# Reading the interface between a minibinder and MsrB

Let's begin with a tryptophan. It sits in a loop of the bacterial peptide methionine sulfoxide reductase MsrB, the largest side chain in a site that mixes aromatic rings, small polar groups and charges. Our question is what a binder should present to such a surface.

Here is the target: MSEHLSPSGHDLTPLTDQEKQQRAAALTPEEQRILLNQGTEPPFCGGLLDNKEDGVYHCKLCDLPLFHSATKFESGTGWPSFYQPVDDTHIRRLEDHSHGMIRTEIRCARCDGHLGHVFPDGPPPTGERHCLNSASLVFKVG

And here is our starting design, a helical minibinder of 84 residues: DPDEADLAADLSSFIYRASREVEREYDIDDEDEFIEVLFRRLKESPNFRDLLRIMGLSDDEAFRRVRRDYRRMRRNMGLKRFRR

Co-folded model of the target and the binder:
């Protein structure tokens, strides 16, 4: 009984606070800082930056699929970059006024975990660059 | 420092966007010339100037940082090498 199925057939029912805390207990302190407290990992340090395998990047906290490897591109910025999520409804967008420009934060739609930011300077077909923290992701081959 | 990584991400975004604009508008094959044009374009943005102030960078420090970061960015993208 899920009232929140995405178009791709995934359950988007928000996790309860208890479920989030239970899953968060398995995260490293750095992963917690990024996913739960809107941190940013250092550039060029993320474990998935240079990953070229075919597969799907999932939310590290709740395992929702977020990005397919086919949309990954090399931006040269030091963070994993994708031009399109697997399902637009799996990503929640929020306005972020920190620092010297207005940015759009992206979060996992199911667990509200911080993923990174999206920018309107990406390649075709979307013109978008979803800039992700590797620490927010787990990669699954296939 | 958590703030440093977030500021570096902002800087990378400025460099990424501006460098794509310079590549579209100019046919520059000299690296030093390209980076001069790039830095001049970046400095036109009040938001970029604010970022430099927040990061505590002088113009000379900012130029060297932009040059370093852009060279790395370009190598990682696999773009055609400049003539020297």
């Amino acid at each position: 009984m899920s009232e929140h199925l995405s178009p791709s057939g995934h359950d988007l029912t928000p996790l309860t606070d208890q479920e989030k805390q239970q899953r968060a207990a398995a995260l490293t302190p750095e992963e917690q800082r990024i996913l739960l407290n809107q941190g940013t990992e250092p550039p060029f340090c993320g474990g998935l930056l240079d990953n070229k395998e075919d597969g799907v990047y999932h939310c590290k906290l709740c395992d929702l699929p977020l990005f397919h490897s086919a949309t990954k591109f090399e931006s040269g910025t030091g963070w994993p970059s994708f031009y399109q999520p697997v399902d637009d409804t799996h990503i929640r967008r929020l306005e972020d006024h920190s620092h010297g420009m207005i940015r759009t934060e992206i979060r996992c739609a199911r667990c509200d975990g911080h993923l990174g930011h999206v920018f309107p300077d990406g390649p075709p077909p979307t013109g978008e660059r979803h800039c992700l923290n590797s620490a927010s992701l787990v990669f699954k081959v296939g | 420092d958590p703030d440093e990584a977030d500021l570096a991400a902002d800087l990378s975004s400025f460099i990424y966007r501006a460098s794509r604009e310079v590549e579209r508008e100019y046919d520059i094959d000299d690296e030093d010339e390209f980076i001069e044009v790039l830095f001049r374009r970046l400095k036109e943005s009040p938001n970029f100037r604010d970022l430099l102030r927040i990061m505590g960078l002088s113009d000379d420090e900012a130029f060297r940082r932009v040059r370093r970061d852009y060279r790395r960015m370009r190598r990682n993208m696999g773009l055609k090498r400049f003539r020297r």

Every structure and binding effect we discuss, however believable, comes from computation rather than measurement.

Our tryptophan is the target's Trp79. The binder lays its first helix across it, while its fourth helix meets neighboring loops. We compare each variant with the parent sequence, meaning the best design up to that point.

## Ala5Ile + Met73Ala

We start with Ala5Ile + Met73Ala, and computed binding goes down. In helix 1, isoleucine keeps alanine's contact with the target's Thr40 and adds Pro42. In helix 4, methionine covers the target's Gly76 and Thr77, whereas alanine reaches only Gly76. The binder's Asp6 also loses its hydrogen bond to the target's His99 and its salt bridge to Arg103. Either edit could be responsible, and we keep neither.

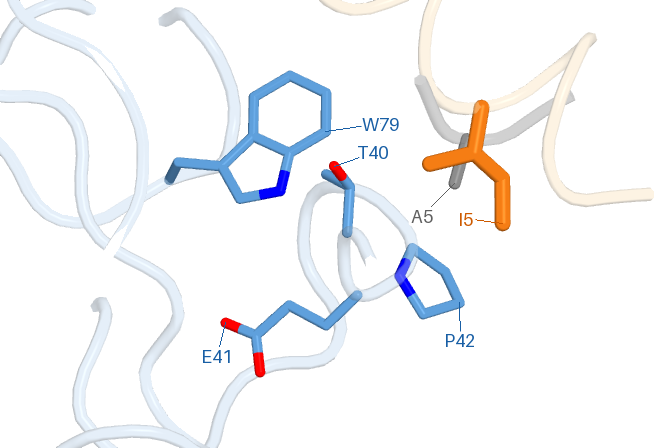
Ala5Ile, with the old side chain in gray, the new one in orange, and the target's Thr40, Glu41, Pro42 and Trp79 in blue. Each close-up shows one of several predicted models, with close polar atoms joined by dashes; a bond that most other predictions lack is treated as absent in the text.

## Leu7Pro

Leu7Pro scores far below the parent sequence. Leucine, in helix 1, rests against the target's His99; proline finds no lasting partner, and the binder sits differently. Proline lacks the backbone amide hydrogen that a helix relies on, so the damage may extend beyond the lost contact.

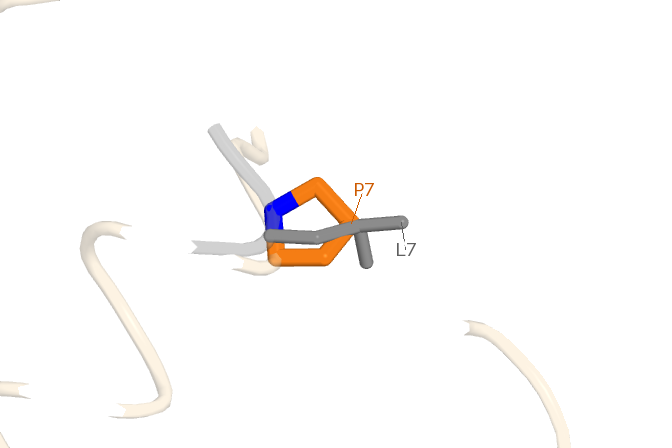
Leu7Pro, with the old binder superimposed on the new pose and no target residue near enough to draw.

## Met73Asn

With Met73Asn, we get a much poorer predicted binder. Asparagine still meets the target's Gly76 but gives up Thr77. A long, flexible, nonpolar side chain probably covers this loop better than a short amide that prefers water.

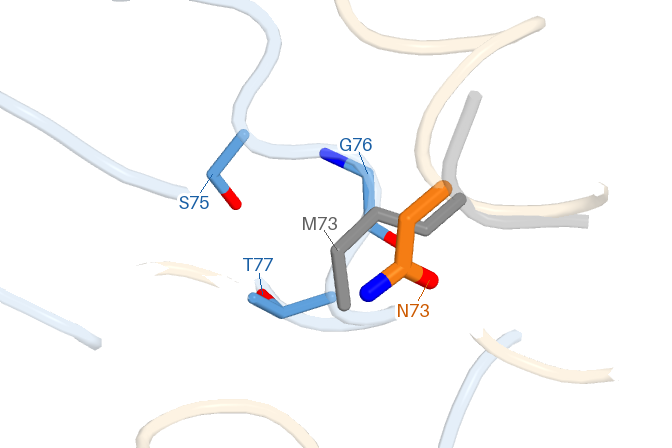
Met73Asn beside the target's Ser75, Gly76 and Thr77.

## Ala8Gly

Ala8Gly is predicted to be very harmful. Alanine only grazes the target's Pro43 and Trp79, yet with glycine the binder cannot be placed reliably. Such light contact hardly explains the result. More likely, glycine's flexibility destabilizes helix 1.

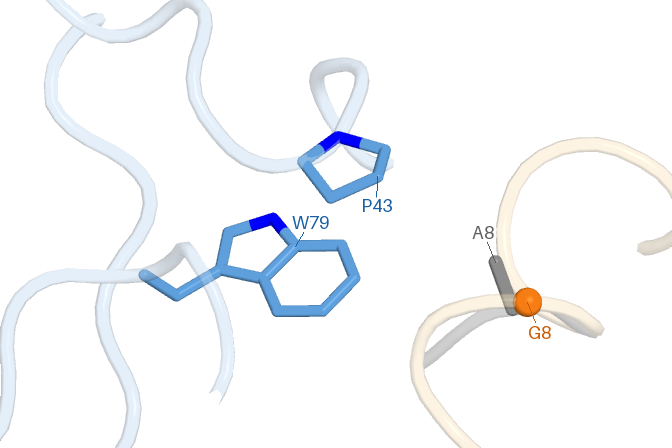
Ala8Gly, overlaid on the earlier design's pose, near the target's Pro43 and Trp79.

## Asp50Arg

Now take Asp50Arg, which makes the design more likely to bind, by the model. The aspartate, in binder helix 3, has no consistent contact with MsrB. Arginine hydrogen-bonds to the backbone of the target's His99 and lies against Gly100, while the binder's Asn47 picks up the target's Met101. Arginine's length plausibly brings a hydrogen-bond donor within reach of this loop. We carry the edit forward.

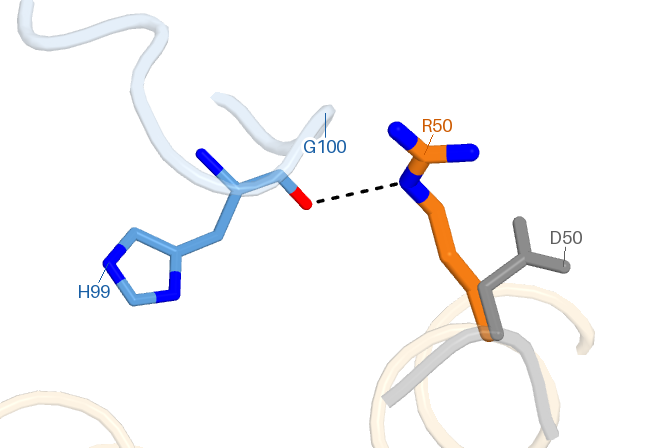
Asp50Arg with the target's His99 and Gly100.

## Asp10Gln

Asp10Gln sends computed binding sharply down. In helix 1, the aspartate lies against the target's Arg103 and forms a salt bridge with it. Glutamine is neutral and longer, and either property could matter, but the predicted complex is too uncertain for us to read its contacts.

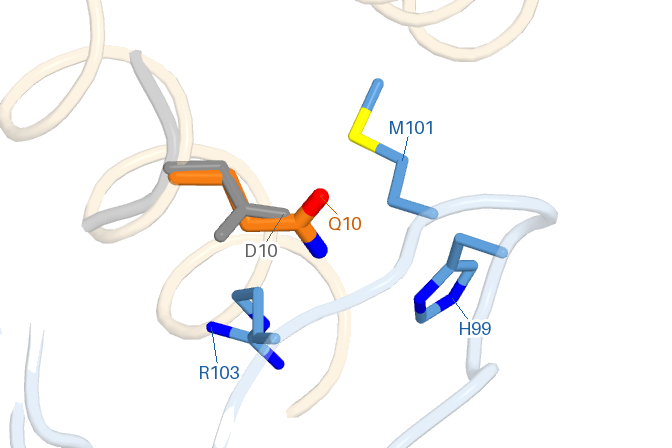
Asp10Gln with the target's His99, Met101 and Arg103.

## Asp10Ser

At the same position, Asp10Ser is predicted to be harmless, with no clear gain. Serine replaces the salt bridge with a hydrogen bond to the target's Arg103 and touches Met101, although the binder's Asp6 and Asn47 lose packing against that loop. So the charge seems dispensable if a short polar group still engages the arginine. The parent sequence keeps Asp10.

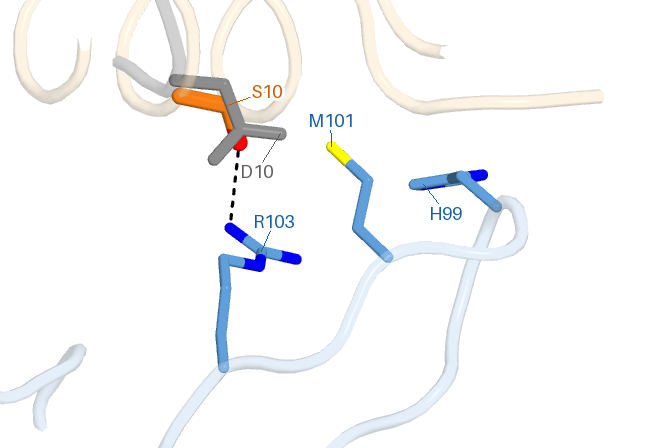
Asp10Ser among the target's His99, Met101 and Arg103.

## Ser12Ala + Ser13Asn

Together, Ser12Ala + Ser13Asn score above the parent sequence. These helix 1 positions keep their target partners: Thr77 for position 12, and Phe119 plus a hydrogen bond to Arg129 for position 13. Some packing by the binder's Asp10 and Arg50 even disappears, so the contacts don't explain the gain. Alanine may steady the helix, or asparagine may fit its partners better. Both edits join the parent sequence.

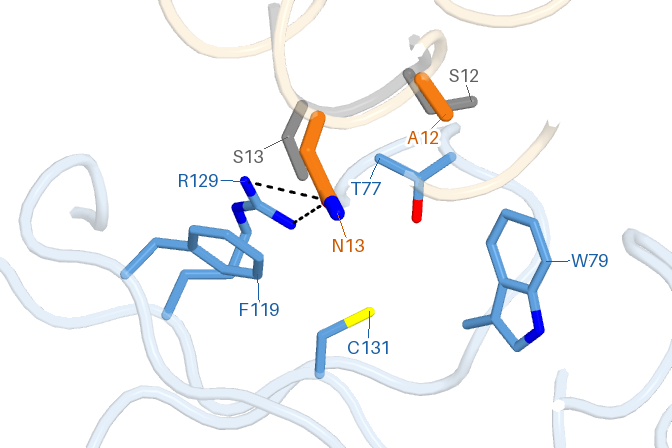
Ser12Ala + Ser13Asn with the target's Thr77, Trp79, Phe119, Arg129 and Cys131.

## Ala12Thr + Asn13Thr

Ala12Thr + Asn13Thr leaves the design far less likely to bind, by the model. The binder's Thr12 adds the target's Trp79 to its Thr77 contact, while Thr13 stays against the target's Phe119 but drops the hydrogen bond to Arg129. That loss may matter, as may placing adjacent beta-branched residues in a helix. We cannot separate the two edits.

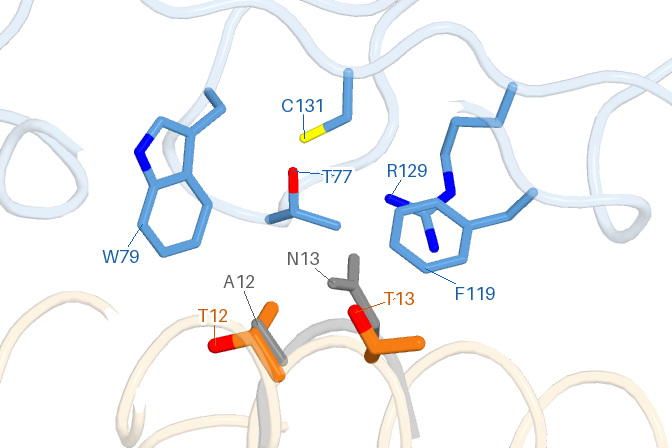
Ala12Thr + Asn13Thr facing the target's Thr77, Trp79, Phe119, Arg129 and Cys131.

## Asp10Gly

Asp10Gly gives a far poorer predicted binder. In the current parent sequence, Asp10 hydrogen-bonds to the target's His99, touches Met101 and pairs with Arg103. Glycine merely brushes the latter two, and the binder's Phe14 and Asn47 both lose the target's Met101. Unlike serine, glycine has no polar side chain to offer, and it may loosen the helix too.

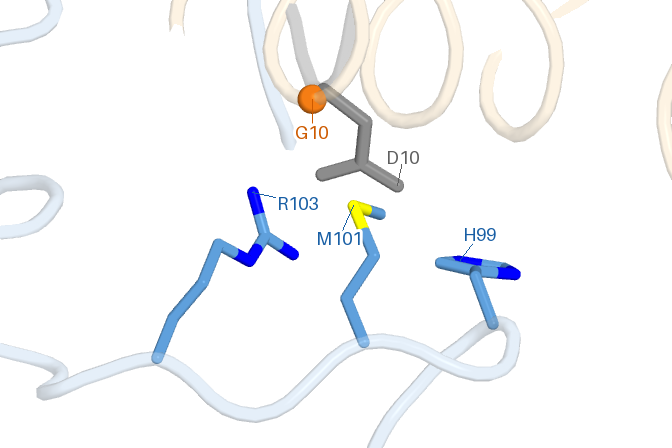
Asp10Gly near the target's His99, Met101 and Arg103.

## Asp10Arg + Ile54Arg

With Asp10Arg + Ile54Arg, computed binding goes down steeply. The edits replace the aspartate paired with the target's Arg103 and a helix 3 isoleucine that leans on the target's His99. No dependable bound arrangement emerges. Repulsion from the target's arginine is a reasonable suspect, though neither edit is tested alone.

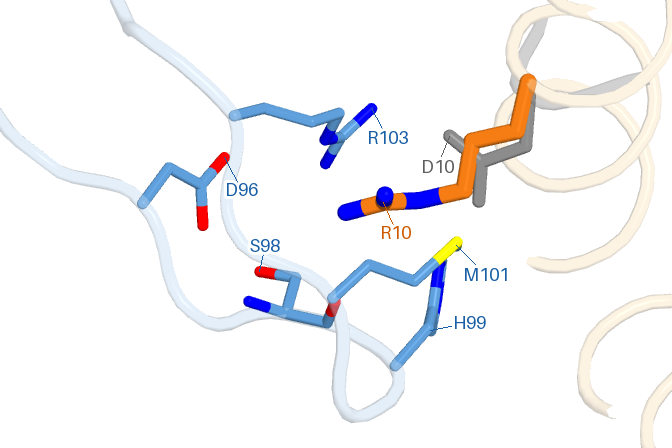
Asp10Arg, overlaid on the earlier design's pose, with the target's Asp96, Ser98, His99, Met101 and Arg103.

## Arg72Phe

Over in helix 4, Arg72Phe is predicted to be strongly harmful. Both side chains lie against the target's Phe44, so the contacts offer no explanation. Arginine can engage an aromatic ring while keeping a polar end in water, and perhaps that suits this spot better than a purely nonpolar ring.

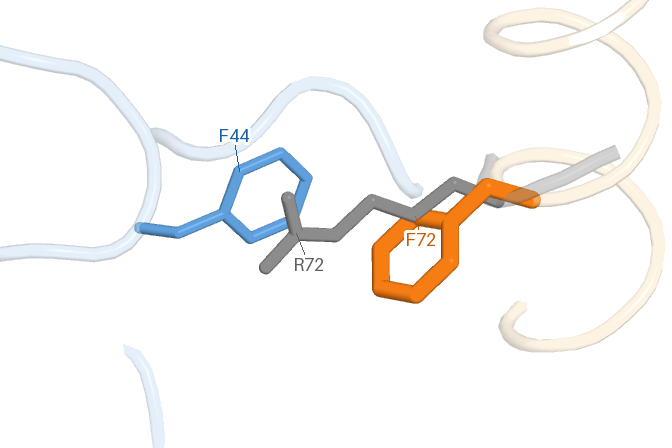
Arg72Phe next to the target's Phe44.

## Asn13Trp

Asn13Trp scores far below the parent sequence. Asparagine fits against the target's Phe119 while hydrogen-bonding to Arg129; with tryptophan, the binder's placement becomes uncertain. The indole is probably too bulky, and it has no oxygen to accept the arginine's hydrogen bond.

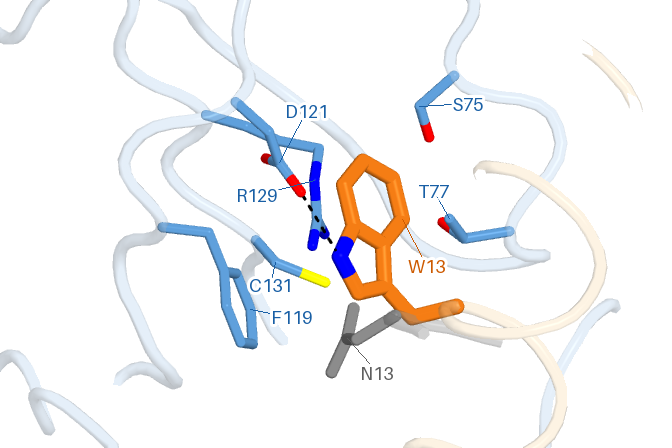
Asn13Trp with the target's Ser75, Thr77, Phe119, Asp121, Arg129 and Cys131.

## Ala12Tyr + Arg72Gln

The Ala12Tyr + Arg72Gln variant is much less likely to bind, by the model. Tyrosine trades the target's Thr77 for Pro43, Phe44 and Trp79. Glutamine keeps arginine's contact with the target's Phe44, while the binder's Met73 slips off the target's Thr77. Crowding at position 12, the change of side chain at 72, or both could be the cause.

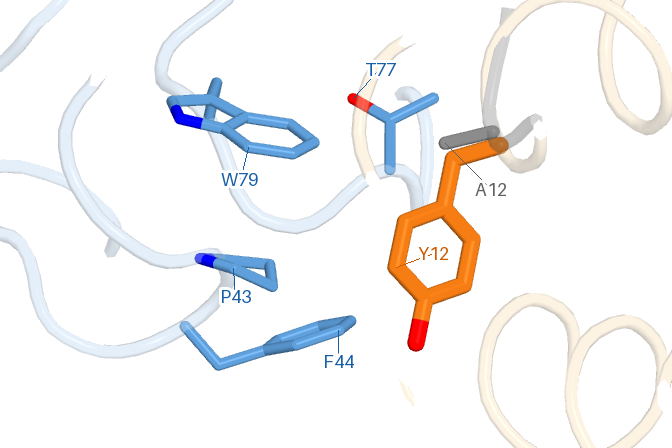
Ala12Tyr among the target's Pro43, Phe44, Thr77 and Trp79.

## Asp6Asn

Asp6Asn yields a poorer predicted binder. In helix 1, both residues hydrogen-bond to the target's Thr40, so no lost contact accounts for it. Their shapes are nearly identical, which points to charge: the target's Arg103 is close enough to pair with this aspartate in the starting design.

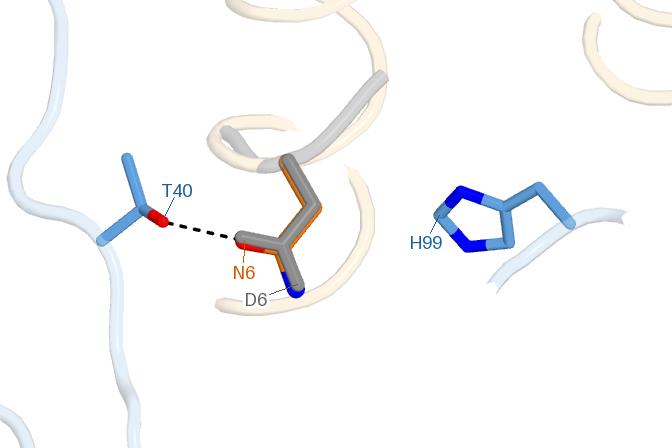
Asp6Asn with the target's Thr40 and His99.

## Ala9Phe

Ala9Phe is predicted to be helpful. Alanine, in helix 1, touches only the target's Trp79. Phenylalanine keeps that contact and extends to the target's Thr40, His117, Phe119 and Cys131, while the binder's Ala5 lets go of that threonine. The ring appears to fill a largely aromatic pocket that a methyl group leaves mostly empty. We take Phe9 into the parent sequence.

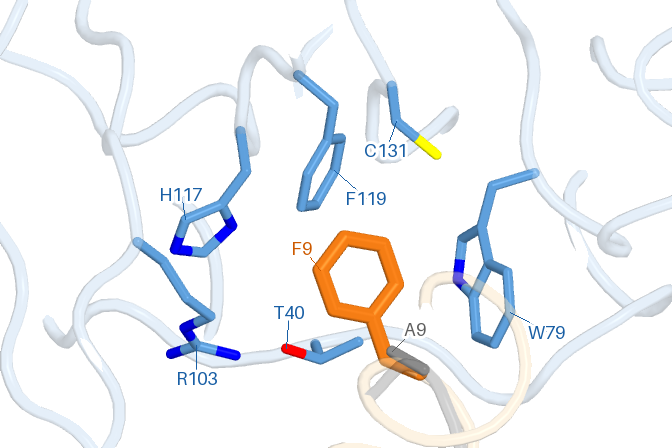
Ala9Phe with the target's Thr40, Trp79, Arg103, His117, Phe119 and Cys131.

## Arg72Tyr + Asn76Arg

Arg72Tyr + Asn76Arg scores about level with the parent sequence. In helix 4, tyrosine preserves the contact with the target's Phe44. Where asparagine touches only the target's Glu74, the new arginine also reaches Phe44 and Gly76 and forms salt bridges with the target's Asp50 and Glu74. These gains may offset a cost at position 72, or tyrosine may simply be tolerated. We keep neither edit.

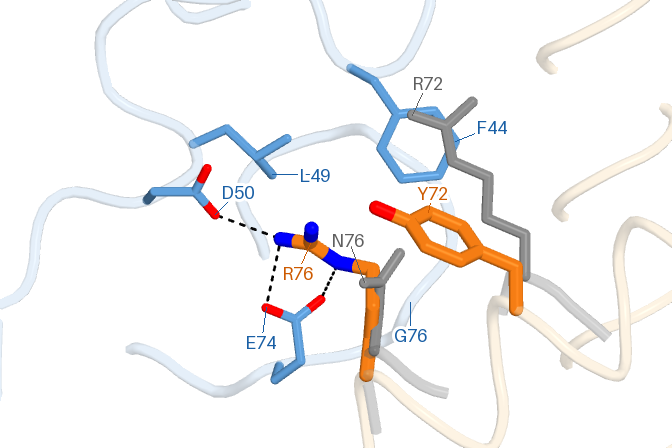
Arg72Tyr + Asn76Arg with the target's Phe44, Leu49, Asp50, Glu74 and Gly76.

## Arg50Met + Leu51Val

With Arg50Met + Leu51Val, computed binding hardly moves. In helix 3, methionine loses arginine's hydrogen bond to the target's His99 backbone and only skims the loop. Valine, however, meets the target's Met101, where leucine has no regular partner. One change may compensate for the other, and the parent sequence stands.

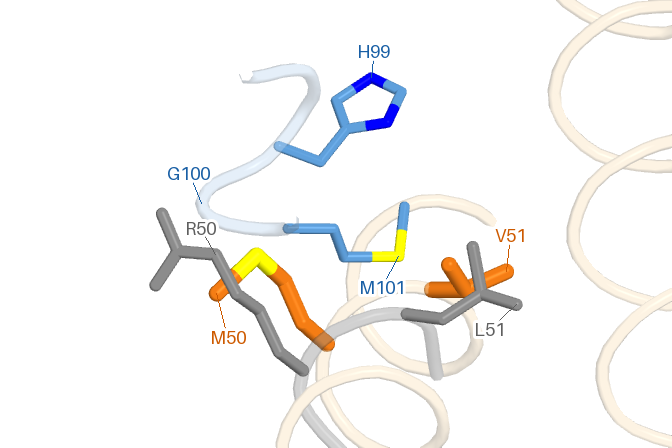
Arg50Met + Leu51Val beside the target's His99, Gly100 and Met101.

## Ala9Phe + Ser12Ala + Ser13Asn + Asp50Arg

The edits we have carried forward give the best design of the series. It is a far better predicted binder than the start, and its interface is modelled with confidence.

Here is its sequence: DPDEADLAFDLANFIYRASREVEREYDIDDEDEFIEVLFRRLKESPNFRRLLRIMGLSDDEAFRRVRRDYRRMRRNMGLKRFRR

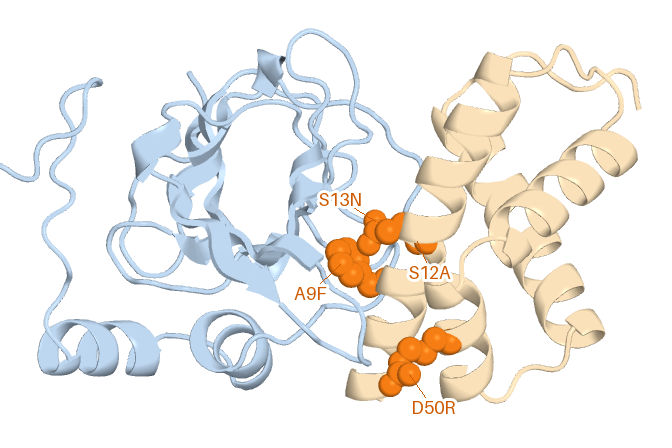
The whole final complex, with the target in pale blue, the binder in pale orange, and side chains that differ from the start as orange spheres.

So what does MsrB want from a binder? The predictions favor an interface carried by helix 1, with an aromatic ring at position 9 beside the target's Trp79. They favor small residues nearby, with alanine at 8 and 12, and a compact hydrogen-bond acceptor at 13 for the target's Arg129, though our evidence at 12 and 13 comes mostly from paired edits. Toward the target's Arg103, they prefer aspartate at binder position 6 and a short polar residue, aspartate or serine, at 10.

On the flanks, the predictions favor a long nonpolar side chain at binder position 73 over the target's Gly76 and Thr77, and arginine at 72 against the target's Phe44. They also favor a helix 3 that reaches the target's His99 loop, as the binder's Arg50 does. Paired alternatives at 50 and 51, or at 72 and 76, score about as well.

They argue against proline or glycine within helix 1, against glutamine and probably a positive charge at 10, against phenylalanine alone at 72, and against a bulky ring at 13 and perhaps 12. Where they do reward a large ring is position 9, facing the tryptophan we began with.